# Side-chain swaps in an antibody Fv against a Sphingomonas Hpt domain-containing protein

Target, an Hpt domain-containing protein from unclassified Sphingomonas: MNEPTDLTERMRPLRARFLKRLSEDREALLVAHAGADAAALHAICHRLAGNAGLFGFTELGGAARRVEDAIVNDQEPDLRDRLIDQLLEMLTATVQDPEP

Starting Fv, numbered sequentially along each chain: VH: DVQLQESGPSLVKPSQTLSLTCSVTGDSVSREGWSWIRKFPGNRLEYMGFVRYNGRTYYNPSLKSRISITRDTSKNQYYLDLNSVTTEDTATYYCANRSLRYWGQGTLVTVSA VL: DIVLTQSPATLSVTPGNSVSLSCRASQSVSKFLHWYQQKSHESPRLLIKYISKLESGIPSRFSGSGSGTDFTLSINSVETEDFGMYFCQQSAHSPYTFGGGTKLEIK

Here is the predicted structure of the unmutated complex.
Amino acid sequence: MNEPTDLTERMRPLRARFLKRLSEDREALLVAHAGADAAALHAICHRLAGNAGLFGFTELGGAARRVEDAIVNDQEPDLRDRLIDQLLEMLTATVQDPEP
Amino acid sequence: DVQLQESGPSLVKPSQTLSLTCSVTGDSVSREGWSWIRKFPGNRLEYMGFVRYNGRTYYNPSLKSRISITRDTSKNQYYLDLNSVTTEDTATYYCANRSLRYWGQGTLVTVSA
Amino acid sequence: DIVLTQSPATLSVTPGNSVSLSCRASQSVSKFLHWYQQKSHESPRLLIKYISKLESGIPSRFSGSGSGTDFTLSINSVETEDFGMYFCQQSAHSPYTFGGGTKLEIK
């Protein structure tokens, strides 16, 4: 039986760990973006896209997915930069107020 | 048609600042990213840096203390300034878009006393 | 810095024959490996992006392959217009770097 309260209690420590990681991910993304490090950008966005929706941050996960797709599909670097800037803005807002 | 053209001095003395202009036609400097690359004698290429659509820059760390890339959107131009040059900065300098699909002709700059 | 080692430094070939040019990275560059041609007195010309994606207008006799640290540019049936310098370039990690080049010349 998967009661909402029971599932919520079991997910709480995982959510807390994810939120702590978000601040680290934002900092890593800033560094990778400033250095134009495509491999680092891809790794960070792949992880965010895979995890954010699990904890109710569906728009954040979507933003990370768009950056990842731009890298994987070899989109123009200028489009990629715009998508990364949008993701960073969303990350900053989420770290300040971590409600889905 | 995107076209890029380098301009600037062909001779610069050691310790001076090397300043080059790239004139862009067929695209807006404010909408895209733009790069500087140089080719040394002996065919070695070096990626120097770029300016992004929003004016933020990336510089090769080996040049970071000496390089500046700026732009003037009203003239549709972007610029390279390389400070404190030595004879080892003698190279052919190219402007190019960020994806390196469109290149200027290149301009040889000699650093000599 | 990631070092891209190109071999051979010079490759002499008779037109009509096929060649392969090697580019080896000092650490993985994933798929962020690109190829350029530069003929005498010309600007570099982008041939291939992301290991194997041929640029528009580049003849189909050019192809790229490889992964991670070991990459190859192949030219099937070399034509006289193909002689010149070939460079690989990585955009995976800062700073972006070029290989030392391979000169393709007539035998």

All structures, gains, losses and ties described here were computed, not measured.

1. VL Tyr96Leu replaced a ring that lay against target Ala36 and hydrogen-bonded to its backbone. The prediction placed it level with the starting design, which remained the working design. Leucine only grazed Ala36, and VL His93 lost its bond to target Asp37, but VL Ser94 gained a bond to the target Gly35 backbone, perhaps compensating.

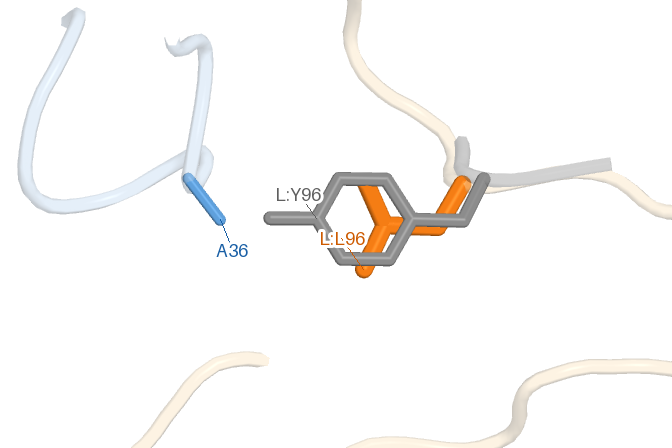
VL Tyr96Leu beside target Ala36, with the old side chain gray, the new one orange and the target blue. The close-ups each come from a single predicted structure, whose polar contacts are dashed; a bond that most other predictions lack is treated as absent in the text.

2. VH Arg31Ser + VH Tyr58Arg + VL Ser94His + VL Tyr96His altered a backbone bonding partner of target Arg82 and three residues along target Gly35 to Asp37. The predicted effect was strongly unfavorable. No reliable complex emerged, so no single swap could be blamed.

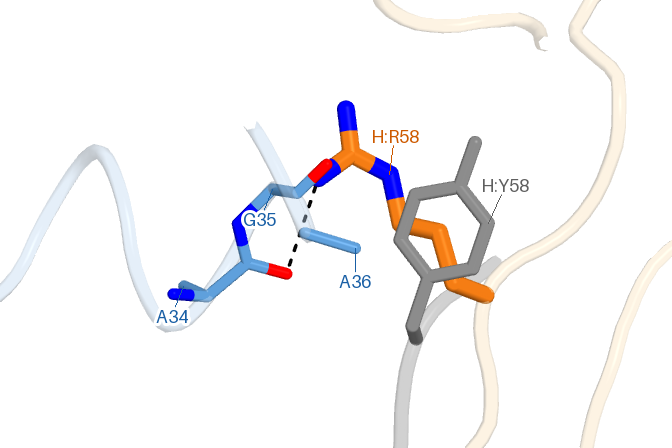
VH Tyr58Arg with target Ala34, Gly35 and Ala36.

3. VH Glu32Asp + VH Gly33Leu + VL Ser91Gly + VL Tyr96Phe changed an acid near target Asp78, a glycine whose backbone bonded to Asp78, and two neighbors of target Ala36. This was likely a major setback. The binding geometry became uncertain; leucine may have crowded the glycine's site, though that swap was not isolated.

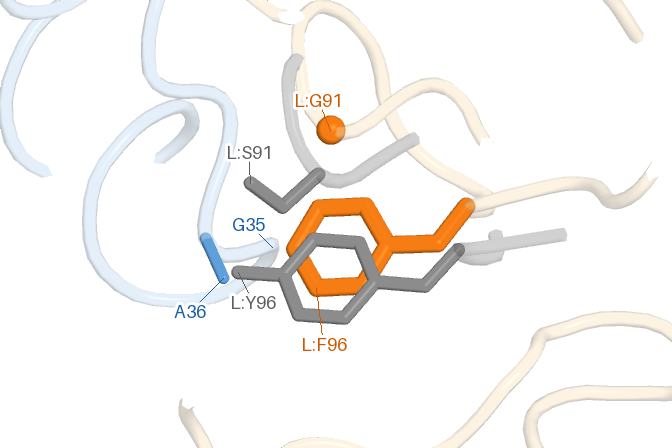
VL Tyr96Phe and VL Ser91Gly with target Gly35 and Ala36.

4. VH Glu32Pro + VH Gly33Phe + VH Phe50Tyr + VL Tyr50Val changed the same pair by target Asp78, plus rings resting on target Ala36 and Asp74, respectively. The variant was computed to fall far below the working design. It found no dependable placement, again consistent with limited room at VH 33, although proline could also have distorted the loop.

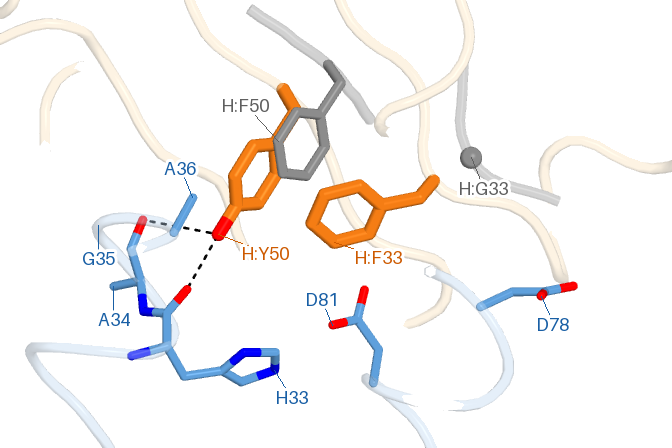
VH Phe50Tyr and VH Gly33Phe with target His33 to Ala36, Asp78 and Asp81.

5. VL Lys53His removed a salt bridge to target Asp74. The predicted effect was neutral, and the swap was not kept. Histidine hydrogen-bonded to Asp74 instead, suggesting that a polar partner sufficed, even though VH Arg56 also lost its bridge to target Asp85.

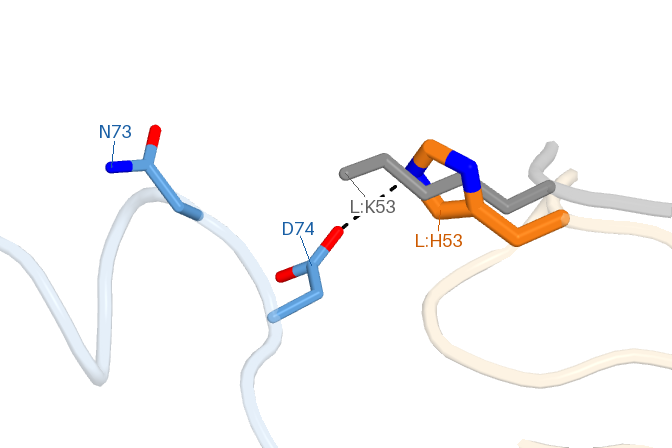
VL Lys53His with target Asn73 and Asp74.

6. VL Ser30Asp added a charge where serine had no stable target contact. It was likely an improvement and entered the working design. Aspartate had no stable contact either, so the contacts did not explain the gain.

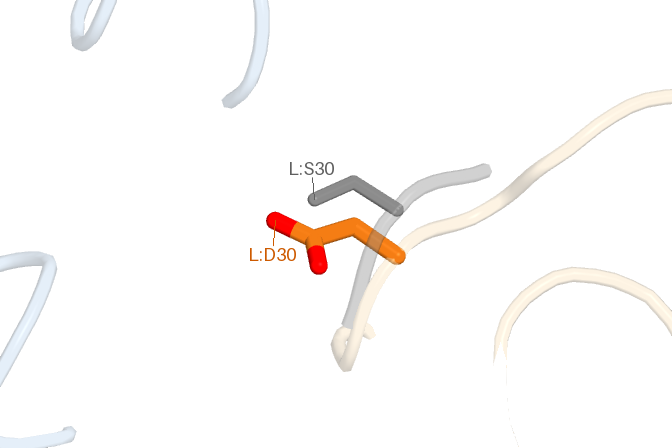
VL Ser30Asp, with no target residue near enough to draw.

7. VH Glu32Arg + VH Arg52Tyr + VL Lys31Leu + VL Phe32Val reached across the interface. VH Glu32 had touched target Asp78, and VH Arg52 had held target His33 and Asp81. VL Lys31 had bonded to target Ile71, Val72 and Asp74, while VL Phe32 lay on target Ala38 and Ile71. Modelling put the variant far behind the working design. No credible complex formed, plausibly because two salt-bridging, backbone-binding residues disappeared together.

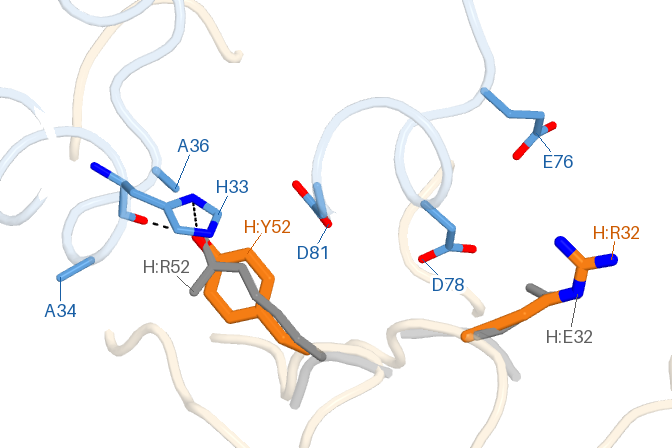
VH Arg52Tyr and VH Glu32Arg with target residues including His33, Asp78 and Asp81.

8. VH Glu32Gly + VH Arg52His + VL Ser91Asn + VL Tyr96Trp replaced the neighbor of target Asp78, the arginine bridging target Asp81, and two residues beside target Ala36. The expected effect was severely unfavorable. The docking was unresolved. Histidine, shorter and mostly uncharged, may have been a poor substitute for arginine, but the other swaps remained suspects.

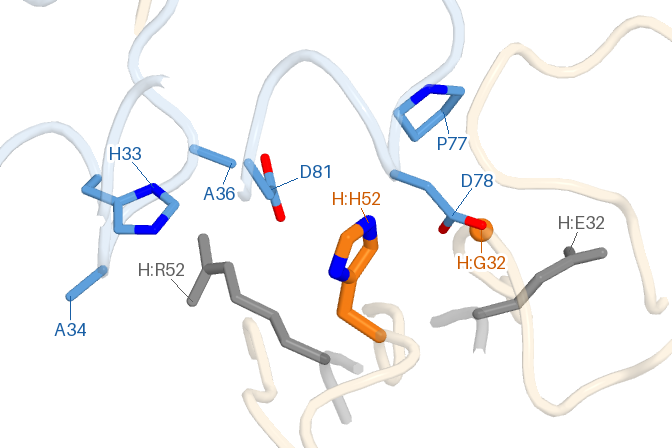
VH Arg52His and VH Glu32Gly with target residues including His33, Asp78 and Asp81.

9. VH Arg31Ser + VH Asn54Gly + VH Tyr58Glu + VL Lys31Arg changed partners of target Arg82, Asp85, Gly35/Ala36 and Ile71/Val72/Asp74, respectively. This was likely a large setback. Serine lost the Arg82 bond, glycine left Asp85, and glutamate lay only on Gly35. Arginine held Val72 but lost Ile71 and the Asp74 bridge. These losses apparently outweighed new contacts elsewhere, including a bond from VH Ser99 to target Glu76.

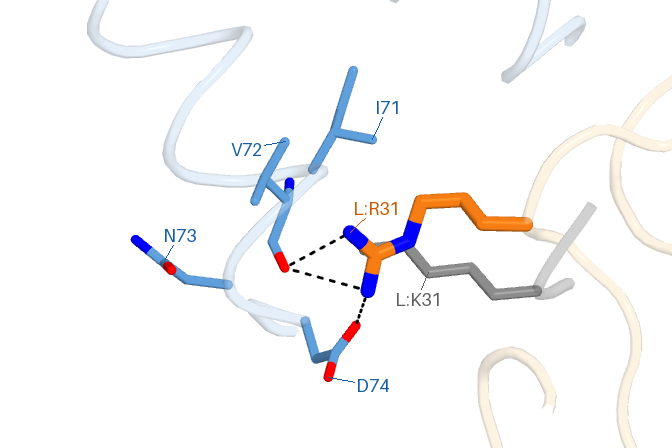
VL Lys31Arg with target Ile71, Val72, Asn73 and Asp74.

10. VH Phe50Ile replaced the ring lying against target Ala36. The prediction placed it far beneath the working design, with no trustworthy binding arrangement. This swap acted alone, so hydrophobicity was evidently insufficient; the flat ring may have supported the surrounding binding loops in a way that branched isoleucine could not.

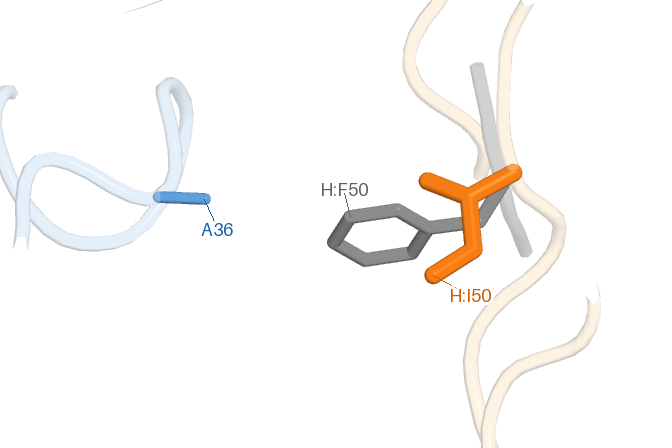
VH Phe50Ile with target Ala36.

11. VH Arg31Glu reversed the charge of a residue whose backbone bonded to target Arg82. Its computed effect was neutral, leaving the working design unchanged. Glutamate kept that bond and added a salt bridge to Arg82, whose benefit may have been offset by the cost of shedding water.

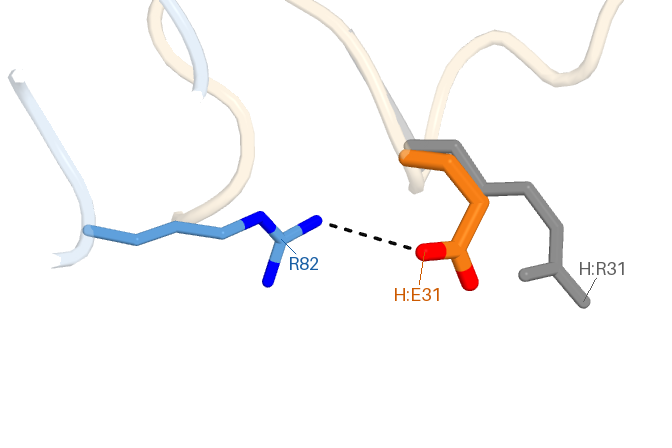
VH Arg31Glu with target Arg82.

12. VH Ser99Asp replaced a small residue resting on target Pro77. It was likely a wash and was not retained. Aspartate preserved the packing but sat near the like charge of target Glu76, apparently at little net cost.

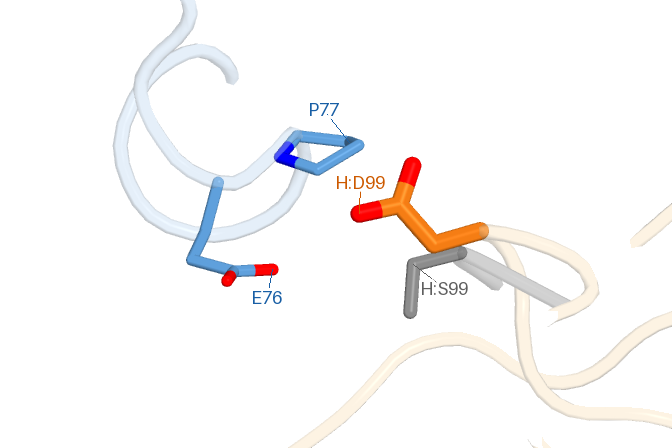
VH Ser99Asp with target Glu76 and Pro77.

13. VH Glu32Asn + VH Asn54Ser + VH Arg101Lys + VL Ala92Ile changed the acid against target Asp78, a hydrogen-bond partner of target Asp85, a salt-bridge partner of target Glu76, and a residue bonded backbone-to-backbone with target Ala38 and Ala39. Modelling placed the variant above the working design, and all four swaps were carried forward. Asparagine lay on Asp78 without charge repulsion, while isoleucine kept the Ala38 bond and traded the other for packing on Ala39. Serine only brushed Asp85, and the new lysine had no lasting contact, but VL Lys49 took up Glu76. Reduced repulsion and added packing may have helped, though neither was tested alone.

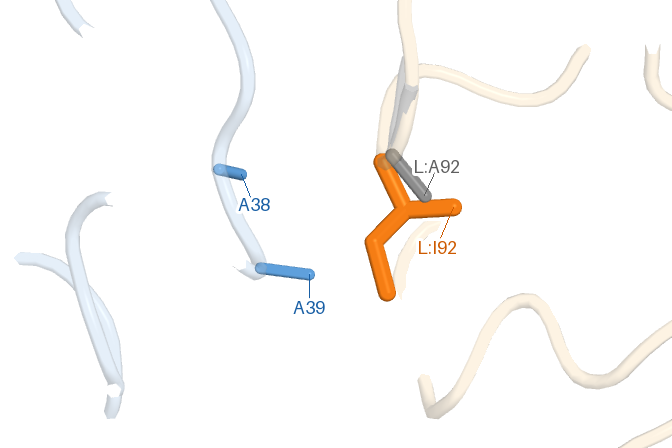
VL Ala92Ile with target Ala38 and Ala39.

14. VL His93Lys replaced a hydrogen-bond partner of target Asp37. The expected effect was neutral, and histidine stayed. Lysine lay against Asp37 without forming a salt bridge, which may explain why its charge brought no gain.

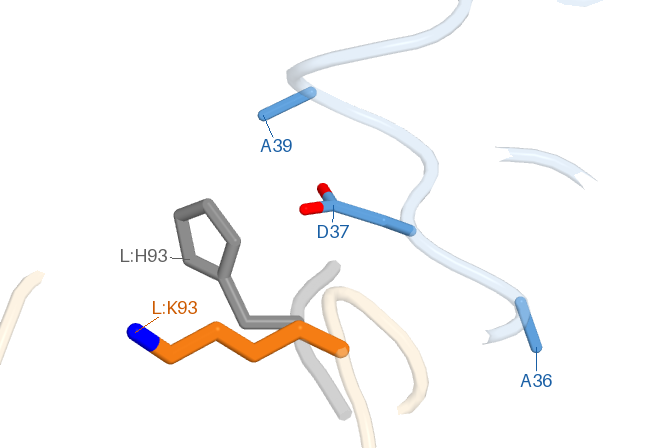
VL His93Lys with target Ala36, Asp37 and Ala39.

15. VL Ser94Ala removed the hydroxyl from a residue that only skimmed target Gly35. It was likely an improvement and joined the working design. Alanine formed a backbone-to-backbone bond with Gly35, VL His93 packed against target Asp37, and VH Ser99 bonded to target Glu76. VH Phe50 lost its packing on target Ala36, as did VH Tyr58 on Gly35 and Ala36. The smaller side chain may have let the two backbones settle together.

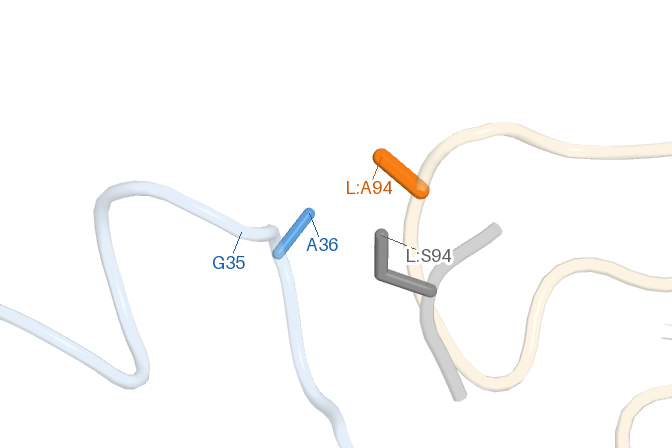
VL Ser94Ala with target Gly35 and Ala36.

16. VH Tyr53Leu + VH Tyr58Asn + VH Ser99Tyr + VL Tyr50His removed three rings: the first covered target Asp81, Arg82 and Asp85 and bonded to Asp85, the second grazed target Ala34, and the third lay on target Asp74. The serine had contacted target Glu76 and Pro77. The variant was predicted to fall far below the working design. Its placement was unreliable; lost aromatic packing or crowding at VH 99 could have contributed.

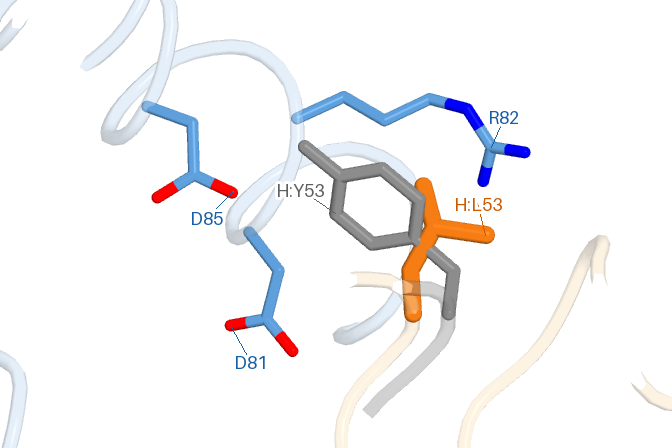
VH Tyr53Leu with target Asp81, Arg82 and Asp85, with the variant laid onto the earlier design's pose.

Variant 15 was the best overall, predicted to be far better than the start and to have a well-defined interface. It carried VH Glu32Asn + VH Asn54Ser + VH Arg101Lys + VL Ser30Asp + VL Ala92Ile + VL Ser94Ala.

Final Fv: VH: DVQLQESGPSLVKPSQTLSLTCSVTGDSVSRNGWSWIRKFPGNRLEYMGFVRYSGRTYYNPSLKSRISITRDTSKNQYYLDLNSVTTEDTATYYCANRSLKYWGQGTLVTVSA VL: DIVLTQSPATLSVTPGNSVSLSCRASQSVDKFLHWYQQKSHESPRLLIKYISKLESGIPSRFSGSGSGTDFTLSINSVETEDFGMYFCQQSIHAPYTFGGGTKLEIK

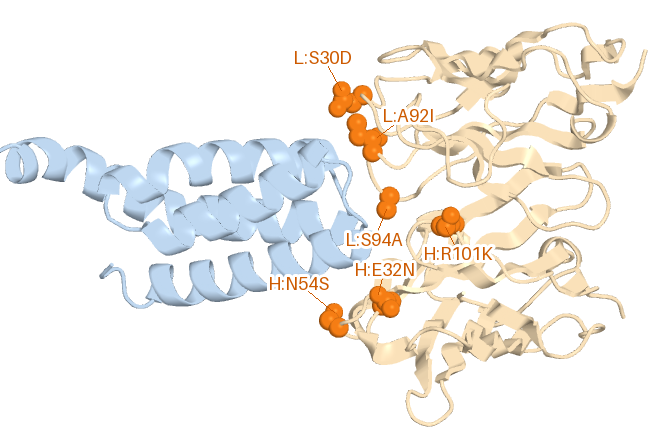
The final complex, with the target pale blue, the Fv pale orange and side chains that differ from the start as orange spheres.

The predictions favored positive side chains at the target's aspartates: VH Arg52 and VH Arg98 at Asp81, VH Arg56 at Asp85, and VL Lys31 and VL Lys53 at Asp74, although histidine served equally at VL 53. Aromatic packing came from VH Tyr53 over target Asp81, Arg82 and Asp85, VL Tyr50 on Asp74, and VL Phe32 on Ala38. Small VH Ser99 suited target Glu76 and Pro77.

They also favored backbone bonds, from VH Arg31 to target Arg82, VH Gly33 to Asp78, VL Ala94 to Gly35, and VL Ile92 to Ala38. Neutral VH Asn32 and hydrophobic VL Ile92 were supported only as part of a group, and VL Asp30 helped for no evident reason.

The clearest swap to avoid was VH Phe50Ile, even though the ring no longer packed on the target in the final model. Bulk at VH 33 and replacement of VH Arg52 or VL Lys31 appeared only in poorly predicted combinations, so they warrant caution. Charge changes at VH 31, VH 99 and VL 93 brought no predicted gain on their own.